A phenylalanine on a β-strand offers its flat, greasy ring to the binder at this site, with a methionine nearby and target helices alongside. The target is a putative pre-16S rRNA nuclease from the Parcubacteria group, possibly a single domain of it, and the design is a helical minibinder of 71 residues. All structures and binding outcomes here come from computation, not experiment.

Target sequence: MKILGVDYGTKRIGLAITDADATMAFPHSVIKNDNKILENFSKVISDNDVKAIIIGESKNYKMEDNLIMEDIINLKKVLEKEFDLEVDLHPEVLTSAQAEFIQGKNDMIDASAASIILQSYLDSNKRDSNKKV

Starting binder: SLEEERRELIRQMREVYRQLAALDREVIESGELTPDLKRRIKEAIQRNLSLFARYAAVSAKLKAEEAAANQ

This is the structural model for those sequences.
């Protein structure tokens, strides 16, 4: 089964997808956080036969943290309802830190952040080659 | 071979993920993001991106070879 990893941002959303055995995360793409967000998620989910979604709990110690967490919780609910998929949150520290000091316009940086979140989830839940999907 | 190259890239990508996990623990344990940690994290992320770009290219070539073989 393939799992979708999500790095939520106010302007851009980074996406990563696992291999079919859900053992390794791969950066996939970056989509805009705009009014077409469900269409963009639908395409990625359908094209890749995604069966579960992991959204990073990105911490921002400024006032914006509260607004971003509300948006993340709302996204989780919308994705669960729209696609009938399990959607879970996964805490992350490293990717929040890298957002503060890595200044690049490389779209794949956000996708790499999503892959780091997703791989952390895979490692913590001990999903390995012994489980068939 | 392209298959061997893909397997080696996966091995290197797993190594980078292990490095990133170790760096994450260092940041948590130290409670600060020193210039040395920032540099090491940046280098690991850049290597991660480079490896995935190479992996995507090799995978595309393998997929093209399979398609041609099936014709």
């Amino acid at each position: 089964m393939k799992i979708l990893g999500v790095d939520y941002g106010t302007k851009r959303i980074g996406l990563a997808i696992t291999d079919a055995d859900a053992t390794m995360a791969f950066p996939h793409s970056v989509i805009k956080n705009d009014n077409k967000i469900l269409e963009n998620f639908s395409k990625v989910i359908s094209d890749n036969d995604v069966k579960a979604i992991i959204i990073g709990e990105s911490k921002n110690y400024k006032m914006e943290d509260n607004l971003i967490m509300e948006d993340i919780i709302n996204l989780k609910k919308v994705l669960e309802k729209e696609f009938d998929l399990e959607v879970d949150l996964h805490p992350e520290v490293l990717t929040s830190a890298q957002a503060e000091f890595i200044q690049g316009k490389n779209d794949m940086i956000d996708a790499s952040a999503a892959s780091i979140i997703l791989q952390s989830y895979l490692d913590s839940n001990k999903r390995d080659s012994n489980k068939k999907v | 071979s392209l298959e061997e190259e893909r397997r080696e890239l996966i091995r290197q990508m797993r190594e980078v993920y292990r490095q990133l996990a170790a760096l994450d623990r260092e940041v948590i344990e130290s409670g600060e993001l020193t210039p040395d940690l920032k540099r090491r994290i940046k280098e690991a992320i850049q290597r991660n991106l480079s490896l995935f770009a190479r992996y995507a290219a090799v995978s595309a070539k393998l997929k093209a070879e399979e398609a041609a073989a099936n014709q």

That phenylalanine is target F26, and the starting binder meets it with M13 from helix 1 and F52 and Y55 from helix 2. Each mutant is made from, and compared with, the parent sequence, meaning the best design so far. Replacements are always in the binder, and target residues are labelled as such.

We begin with I10P and N48P. In helix 1, I10 grazes target M24; in helix 2, N48 hydrogen-bonds to target S112. The mutant comes out far behind in the prediction. P10 reaches target M24 and F26, but P48 has no stable contact and M13 leaves target F26. Proline lacks a backbone NH, so it probably disturbs both helices.

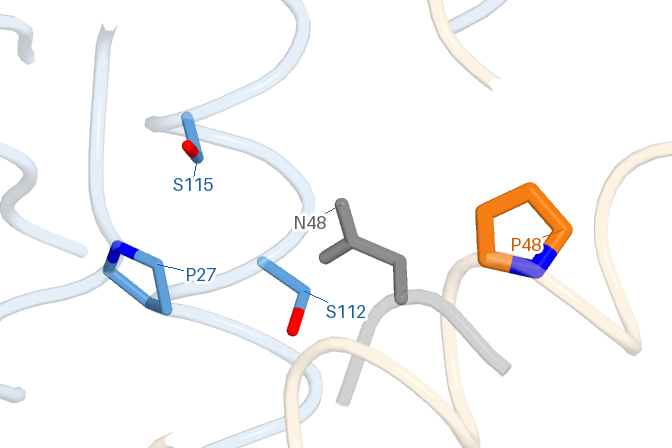
N48P near target P27, S112 and S115, with the old side chain gray, the new one orange and target residues blue. Only one of the repeated predictions is pictured each time, with dashes for its possible hydrogen bonds; the discussion ignores those that don't recur across predictions.

R14V, D24V and I45L change an arginine resting on target M24, an aspartate hydrogen-bonded to the backbone of target L94, and an isoleucine against target Q98. Predicted binding is greatly reduced, and the binder cannot be placed reliably. Valine cannot make the aspartate's hydrogen bond and suits helices poorly, either of which may contribute.

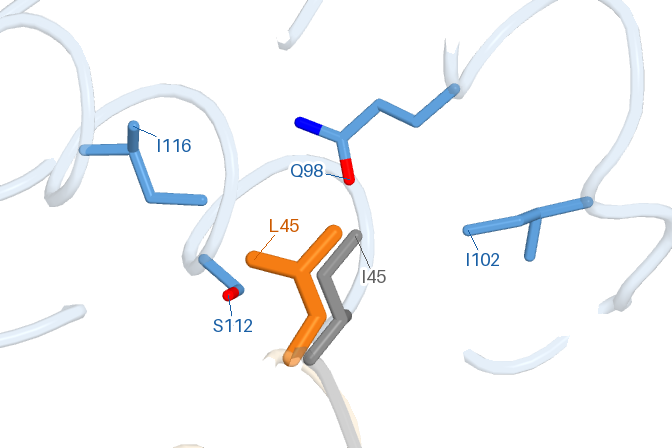
I45L, overlaid on the parent's pose, near target Q98, I102, S112 and I116.

The next mutant combines Y17L, L33V and I45V. Y17 lies against target M24, S115, I116 and Q119, hydrogen-bonding to target S115 and the backbone of target A25. L33, in the binder's loop, covers target A97 and F101, and I45 meets target Q98. This mutant is predicted to bind much worse, with no dependable pose. All three side chains shrink, plausibly leaving gaps.

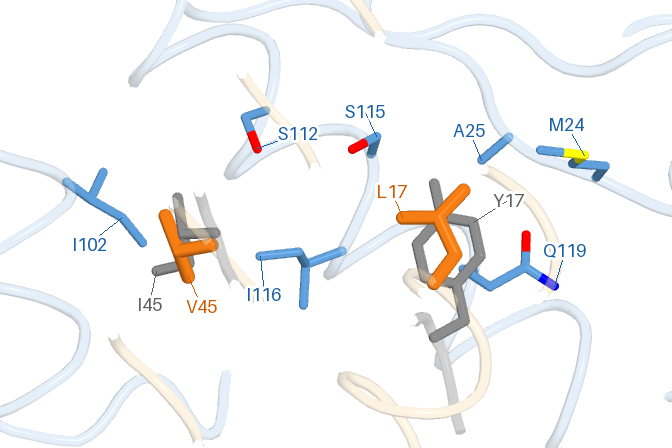
Y17L and I45V near target M24, A25, S112, S115 and I116.

D24Y, I41F and I45N replace the residues touching, respectively, target L94, target L94 and F101, and target Q98. The modelled interaction gets far weaker, and no clear arrangement emerges. Two new aromatic rings may crowd the space around target L94.

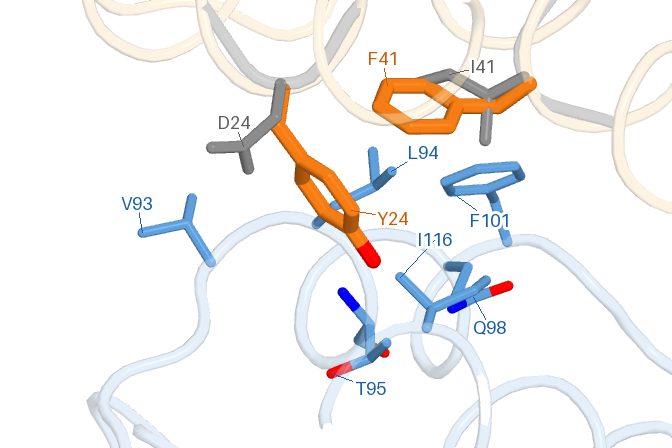
D24Y and I41F, overlaid on the parent's pose, near target V93, L94, Q98 and F101.

K38Q and I45L alter helix 2, where K38 leans on target F101 and I45 on target Q98. The pair is predicted to impair binding. Q38 only brushes target F101, and L45 only brushes target Q98 and I116. New contacts elsewhere, including a hydrogen bond from R14 to the backbone of target T23, apparently fail to compensate. Leucine has isoleucine's size but branches differently, so it may fit less snugly.

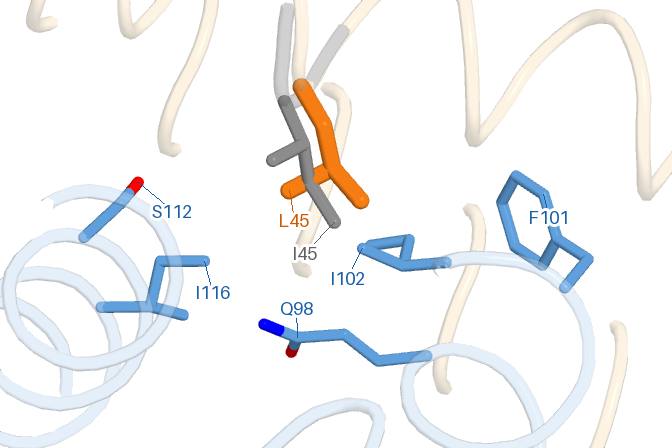
I45L near target Q98, F101, S112 and I116.

Consider R14Y, K38Y and F52L. R14 touches target M24, K38 touches target F101, and F52 sits against target F26 and P27. Predicted binding falls sharply, leaving no trustworthy pose. Phenylalanine and proline rings make good partners for an aromatic side chain, so losing F52 is one suspect, and the added tyrosine bulk is another.

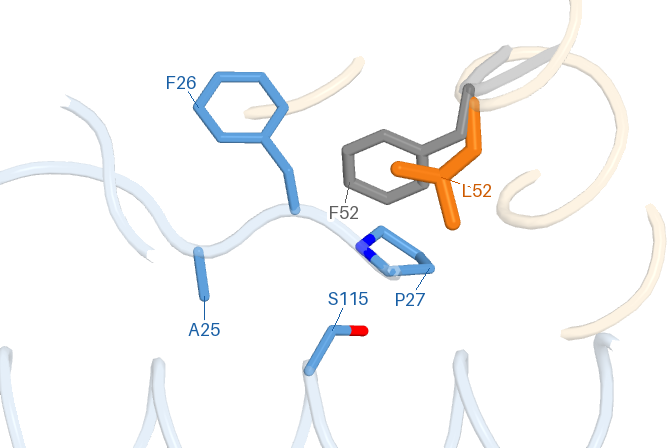
F52L, overlaid on the parent's pose, near target A25, F26 and P27.

Y17E, L20Q and L49M affect the tyrosine bonded to target A25 and S115, a leucine against target L94 and I116, and a leucine against target M108, I109 and S112. In the prediction this mutant trails badly, and its position is uncertain. Glutamate and glutamine are probably costly to strip of water and press against a largely nonpolar surface.

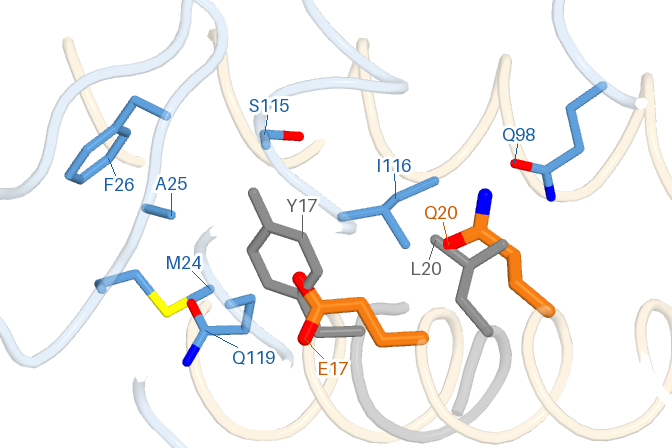
Y17E and L20Q near target M24, A25, S115, I116 and Q119.

I10L changes the residue grazing target M24, while Y17F removes just the hydroxyl that bonds to target A25 and S115. The modelled interaction gets weaker. L10 reaches target F26, and K38 trades target F101 for a salt bridge with target E100. F17 keeps the tyrosine's packing but loses its hydrogen bonds, the likeliest cause of the decline.

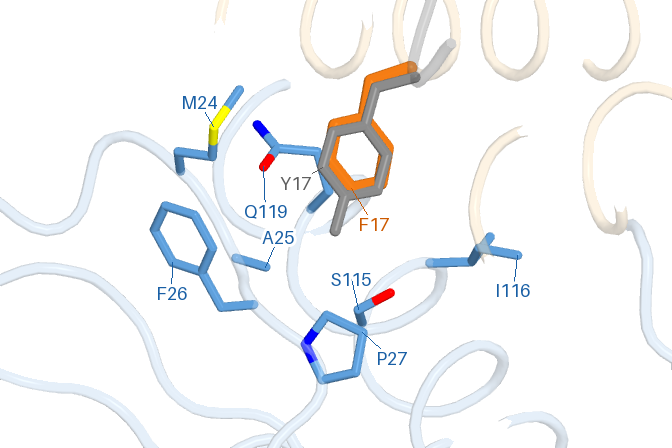
Y17F near target A25, S115, I116 and Q119.

Y17F returns with M13Q and I41S. Besides the tyrosine's hydroxyl, these remove a methionine on target M24 and F26 and an isoleucine on target L94 and F101. Here the prediction is much worse than for the parent sequence. Q13 and F17 still pack against the same partners, but the hydrogen bonds are gone and S41 makes no lasting contact. Thinner nonpolar coverage probably adds to the loss of the hydroxyl.

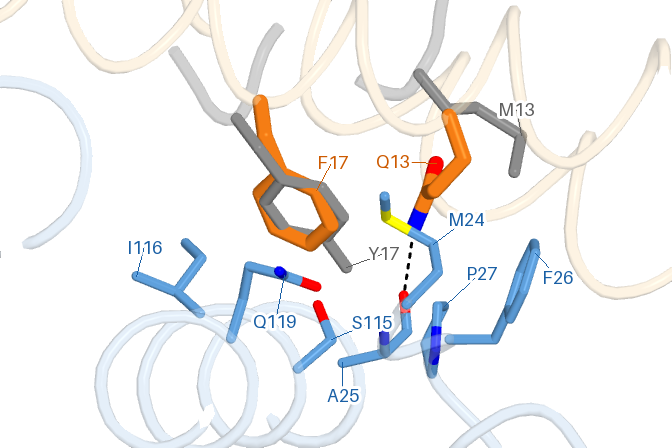
Y17F and M13Q near target M24, A25, F26 and S115.

D24G and F52H replace the aspartate bonded to target L94 and the ring on target F26 and P27. Together they are predicted to impair binding severely. G24 hardly reaches target L94, while H52 keeps the ring's partners. Glycine may loosen the helix as well as forfeit the hydrogen bond, and histidine is a more polar match for those target rings.

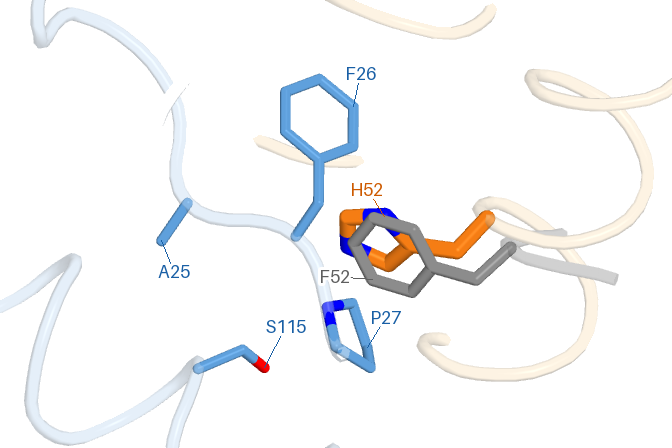
F52H near target A25, F26 and P27.

K42A, I45P and F52L all fall in helix 2. K42 skims target F101 and I102, I45 meets target Q98, and F52 covers target F26 and P27. The mutant is predicted to bind far worse and has no settled pose. A mid-helix proline could be enough to explain this, so it says little about the other replacements.

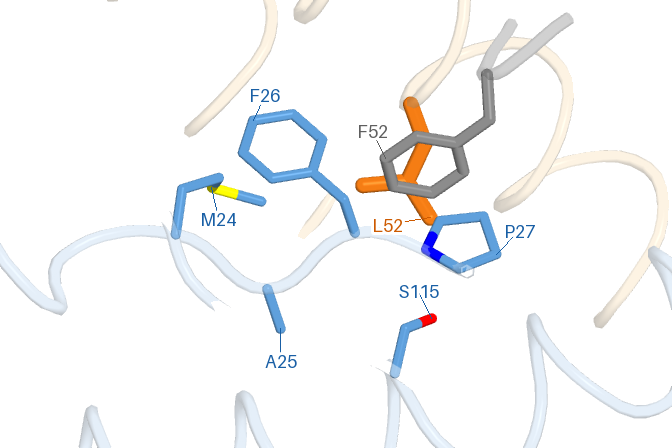
F52L near target F26, P27 and S115.

With I28L, K42R and N48G, the residues at stake are an isoleucine on target V93, the lysine skimming target F101 and I102, and the asparagine bonded to target S112. Predicted binding is reduced. R42 settles on target F101, but L28 and G48 make no stable contacts. L20 and I41 also leave target L94, and L49 leaves target S112. These losses seem to outweigh the gains, which include a salt bridge from K38 to target E100.

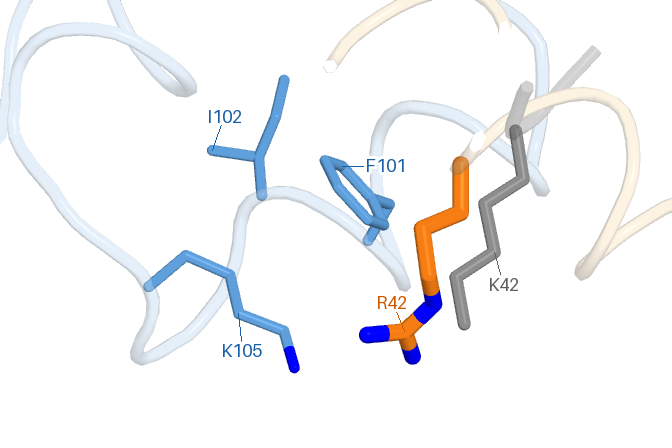
K42R near target F101, I102 and K105.

Now take E5Q, D24E and K38Q. E5 has no regular contact with the target, D24 bonds to the backbone of target L94, and K38 leans on target F101. This mutant comes out ahead in the prediction and becomes the parent sequence, carrying all three replacements forward. E24 packs against target V93 and L94 and hydrogen-bonds to target S120. Q5 and Q38 have no stable contacts, though K42 now rests on target F101. Glutamate's extra reach is a plausible reason, but no mutant tests it alone.

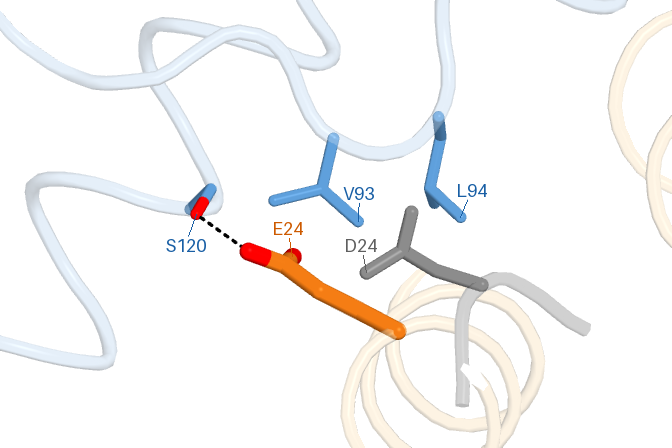
D24E near target V93, L94 and S120.

R14V, E24L and K42I put nonpolar side chains in place of charged ones: R14 on target M24, E24 on target V93, L94 and S120, and K42 on target F101. The modelled interaction gets much weaker, with no reliable placement. These positions may suit long side chains that pack with their stems while offering a charged tip to water or a polar partner.

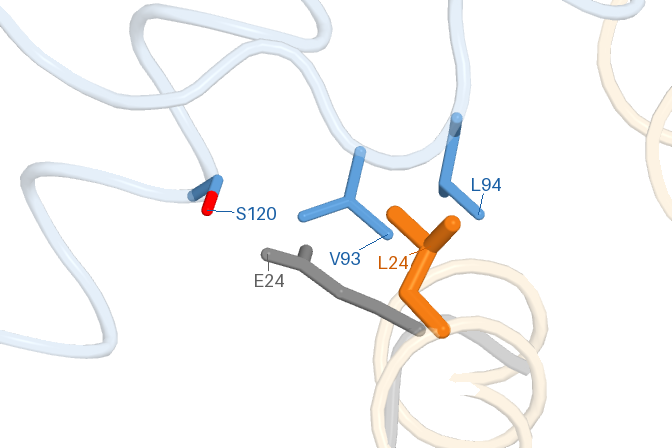
E24L, overlaid on the parent's pose, near target V93, L94 and S120.

I10L and L20V are modest changes in helix 1, where I10 now packs against target M24 and L20 against target L94 and I116. Predicted binding is improved, and both replacements join the parent sequence. L10 spans target M24 and F26, while V20 keeps only target I116. Y17 gains packing on target S115 and I116, and the backbone of I45 hydrogen-bonds to target S112, although E24 loses target L94 and S120. The smaller valine may let the binder reseat itself. I10L also appeared in a mutant that fell behind, which points more firmly to Y17F as the problem there.

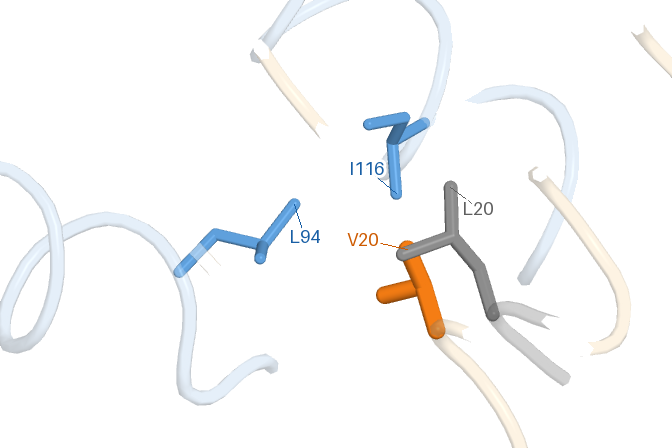
L20V near target L94 and I116.

L10M, I45F and Y55F come next. L10 covers target M24 and F26, and Y55 touches target F26. I45 now nestles among target F101, S112, A113 and I116. The prediction puts this mutant far behind. M10 and F55 keep their partners, but F45 shifts to target L94, T95 and Q98, retaining only target I116. The backbone hydrogen bonds from positions 45 and 49 to target S112 disappear, suggesting that the ring is too large for the isoleucine's niche.

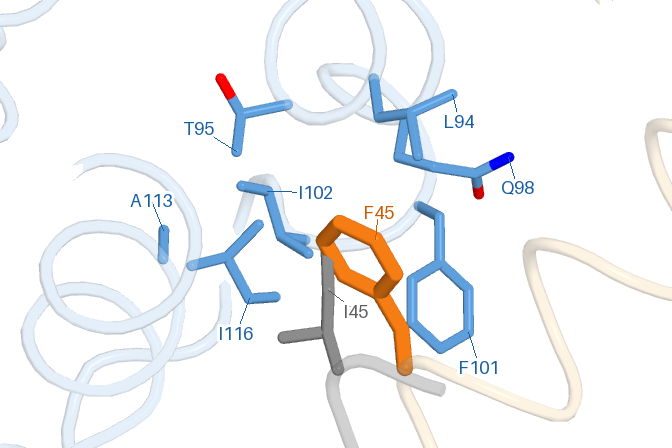
I45F near target L94, T95, Q98, F101 and I116.

L10V, I41L and I45L keep the chemistry but change the shapes. L10 touches target M24 and F26, I41 now touches target A97, and I45 fills its niche by target F101 and A113. The mutant is predicted to bind worse. V10 no longer reaches target F26, L41 moves to target L94, and L45 keeps target S112 and I116 but loses target F101 and A113. Length and branching seem to matter even among similar side chains.

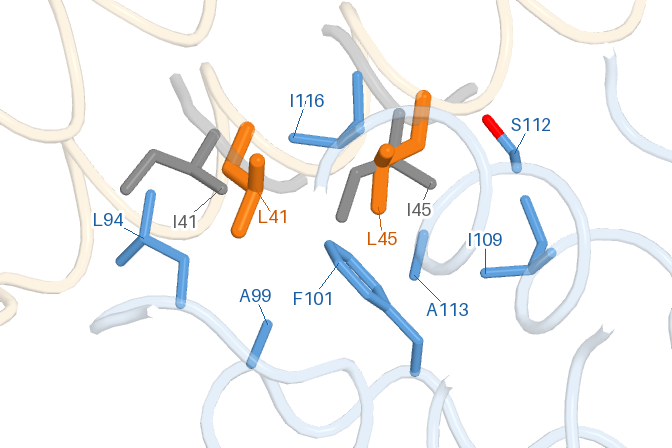
I45L and I41L near target L94, F101, S112, A113 and I116.

E24M, I41F and K42D replace a glutamate on target V93, an isoleucine on target A97, and a lysine that now both rests on target F101 and forms a salt bridge with target E100. Predicted binding is strongly reduced. M24 of the binder keeps target V93, F41 turns to target L94, and D42 has no stable contact. Reversing the charge removes the salt bridge and probably repels target E100, though the other replacements may share the blame.

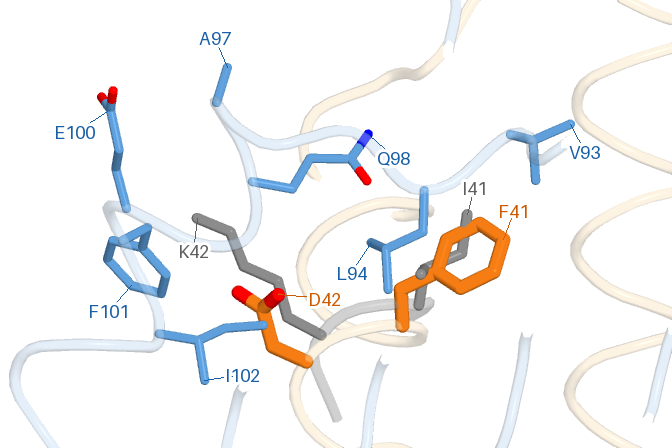
I41F and K42D near target L94, A97, E100 and F101.

The best design overall carries E5Q, I10L, L20V, D24E and K38Q. It is predicted to bind far better than the starting binder, and its interface is modelled with confidence.

Final binder: SLEEQRRELLRQMREVYRQVAALEREVIESGELTPDLQRRIKEAIQRNLSLFARYAAVSAKLKAEEAAANQ

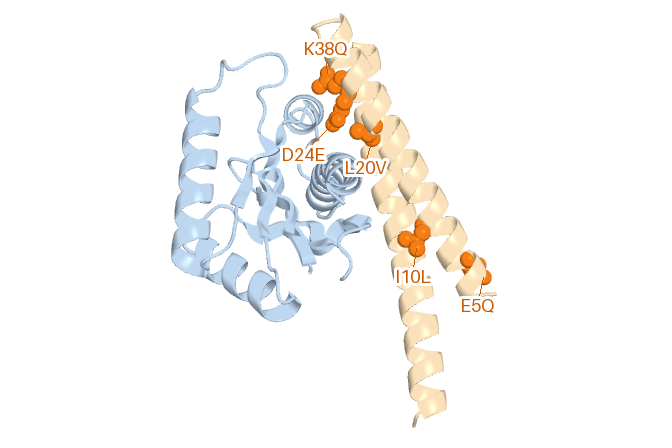
The final complex, with the target pale blue, the binder pale orange and side chains that differ from the start as orange spheres.

The predictions favor a binder that covers target M24 and F26 with nonpolar side chains, supplied here by L10, M13, F52 and Y55. Position 17 is best served by tyrosine, whose ring packs while its hydroxyl bonds to target A25 and S115. Around target S112 and I116, the favored set is a compact valine at 20, isoleucine at 45, leucine at 49 and a hydrogen-bonding asparagine at 48. Along target residues 93 to 101, it is glutamate at 24, isoleucine at 41 and a positive charge at 42 facing target E100, with Q38 bonding to the backbone of target A97.

The predictions argue against proline or glycine within the helices, bulky rings at 41 or 45, loss of the hydroxyl at 17, a smaller or more polar residue at 52, and a negative charge at 42. Because every mutant combines replacements, these preferences are inferences from patterns rather than isolated effects.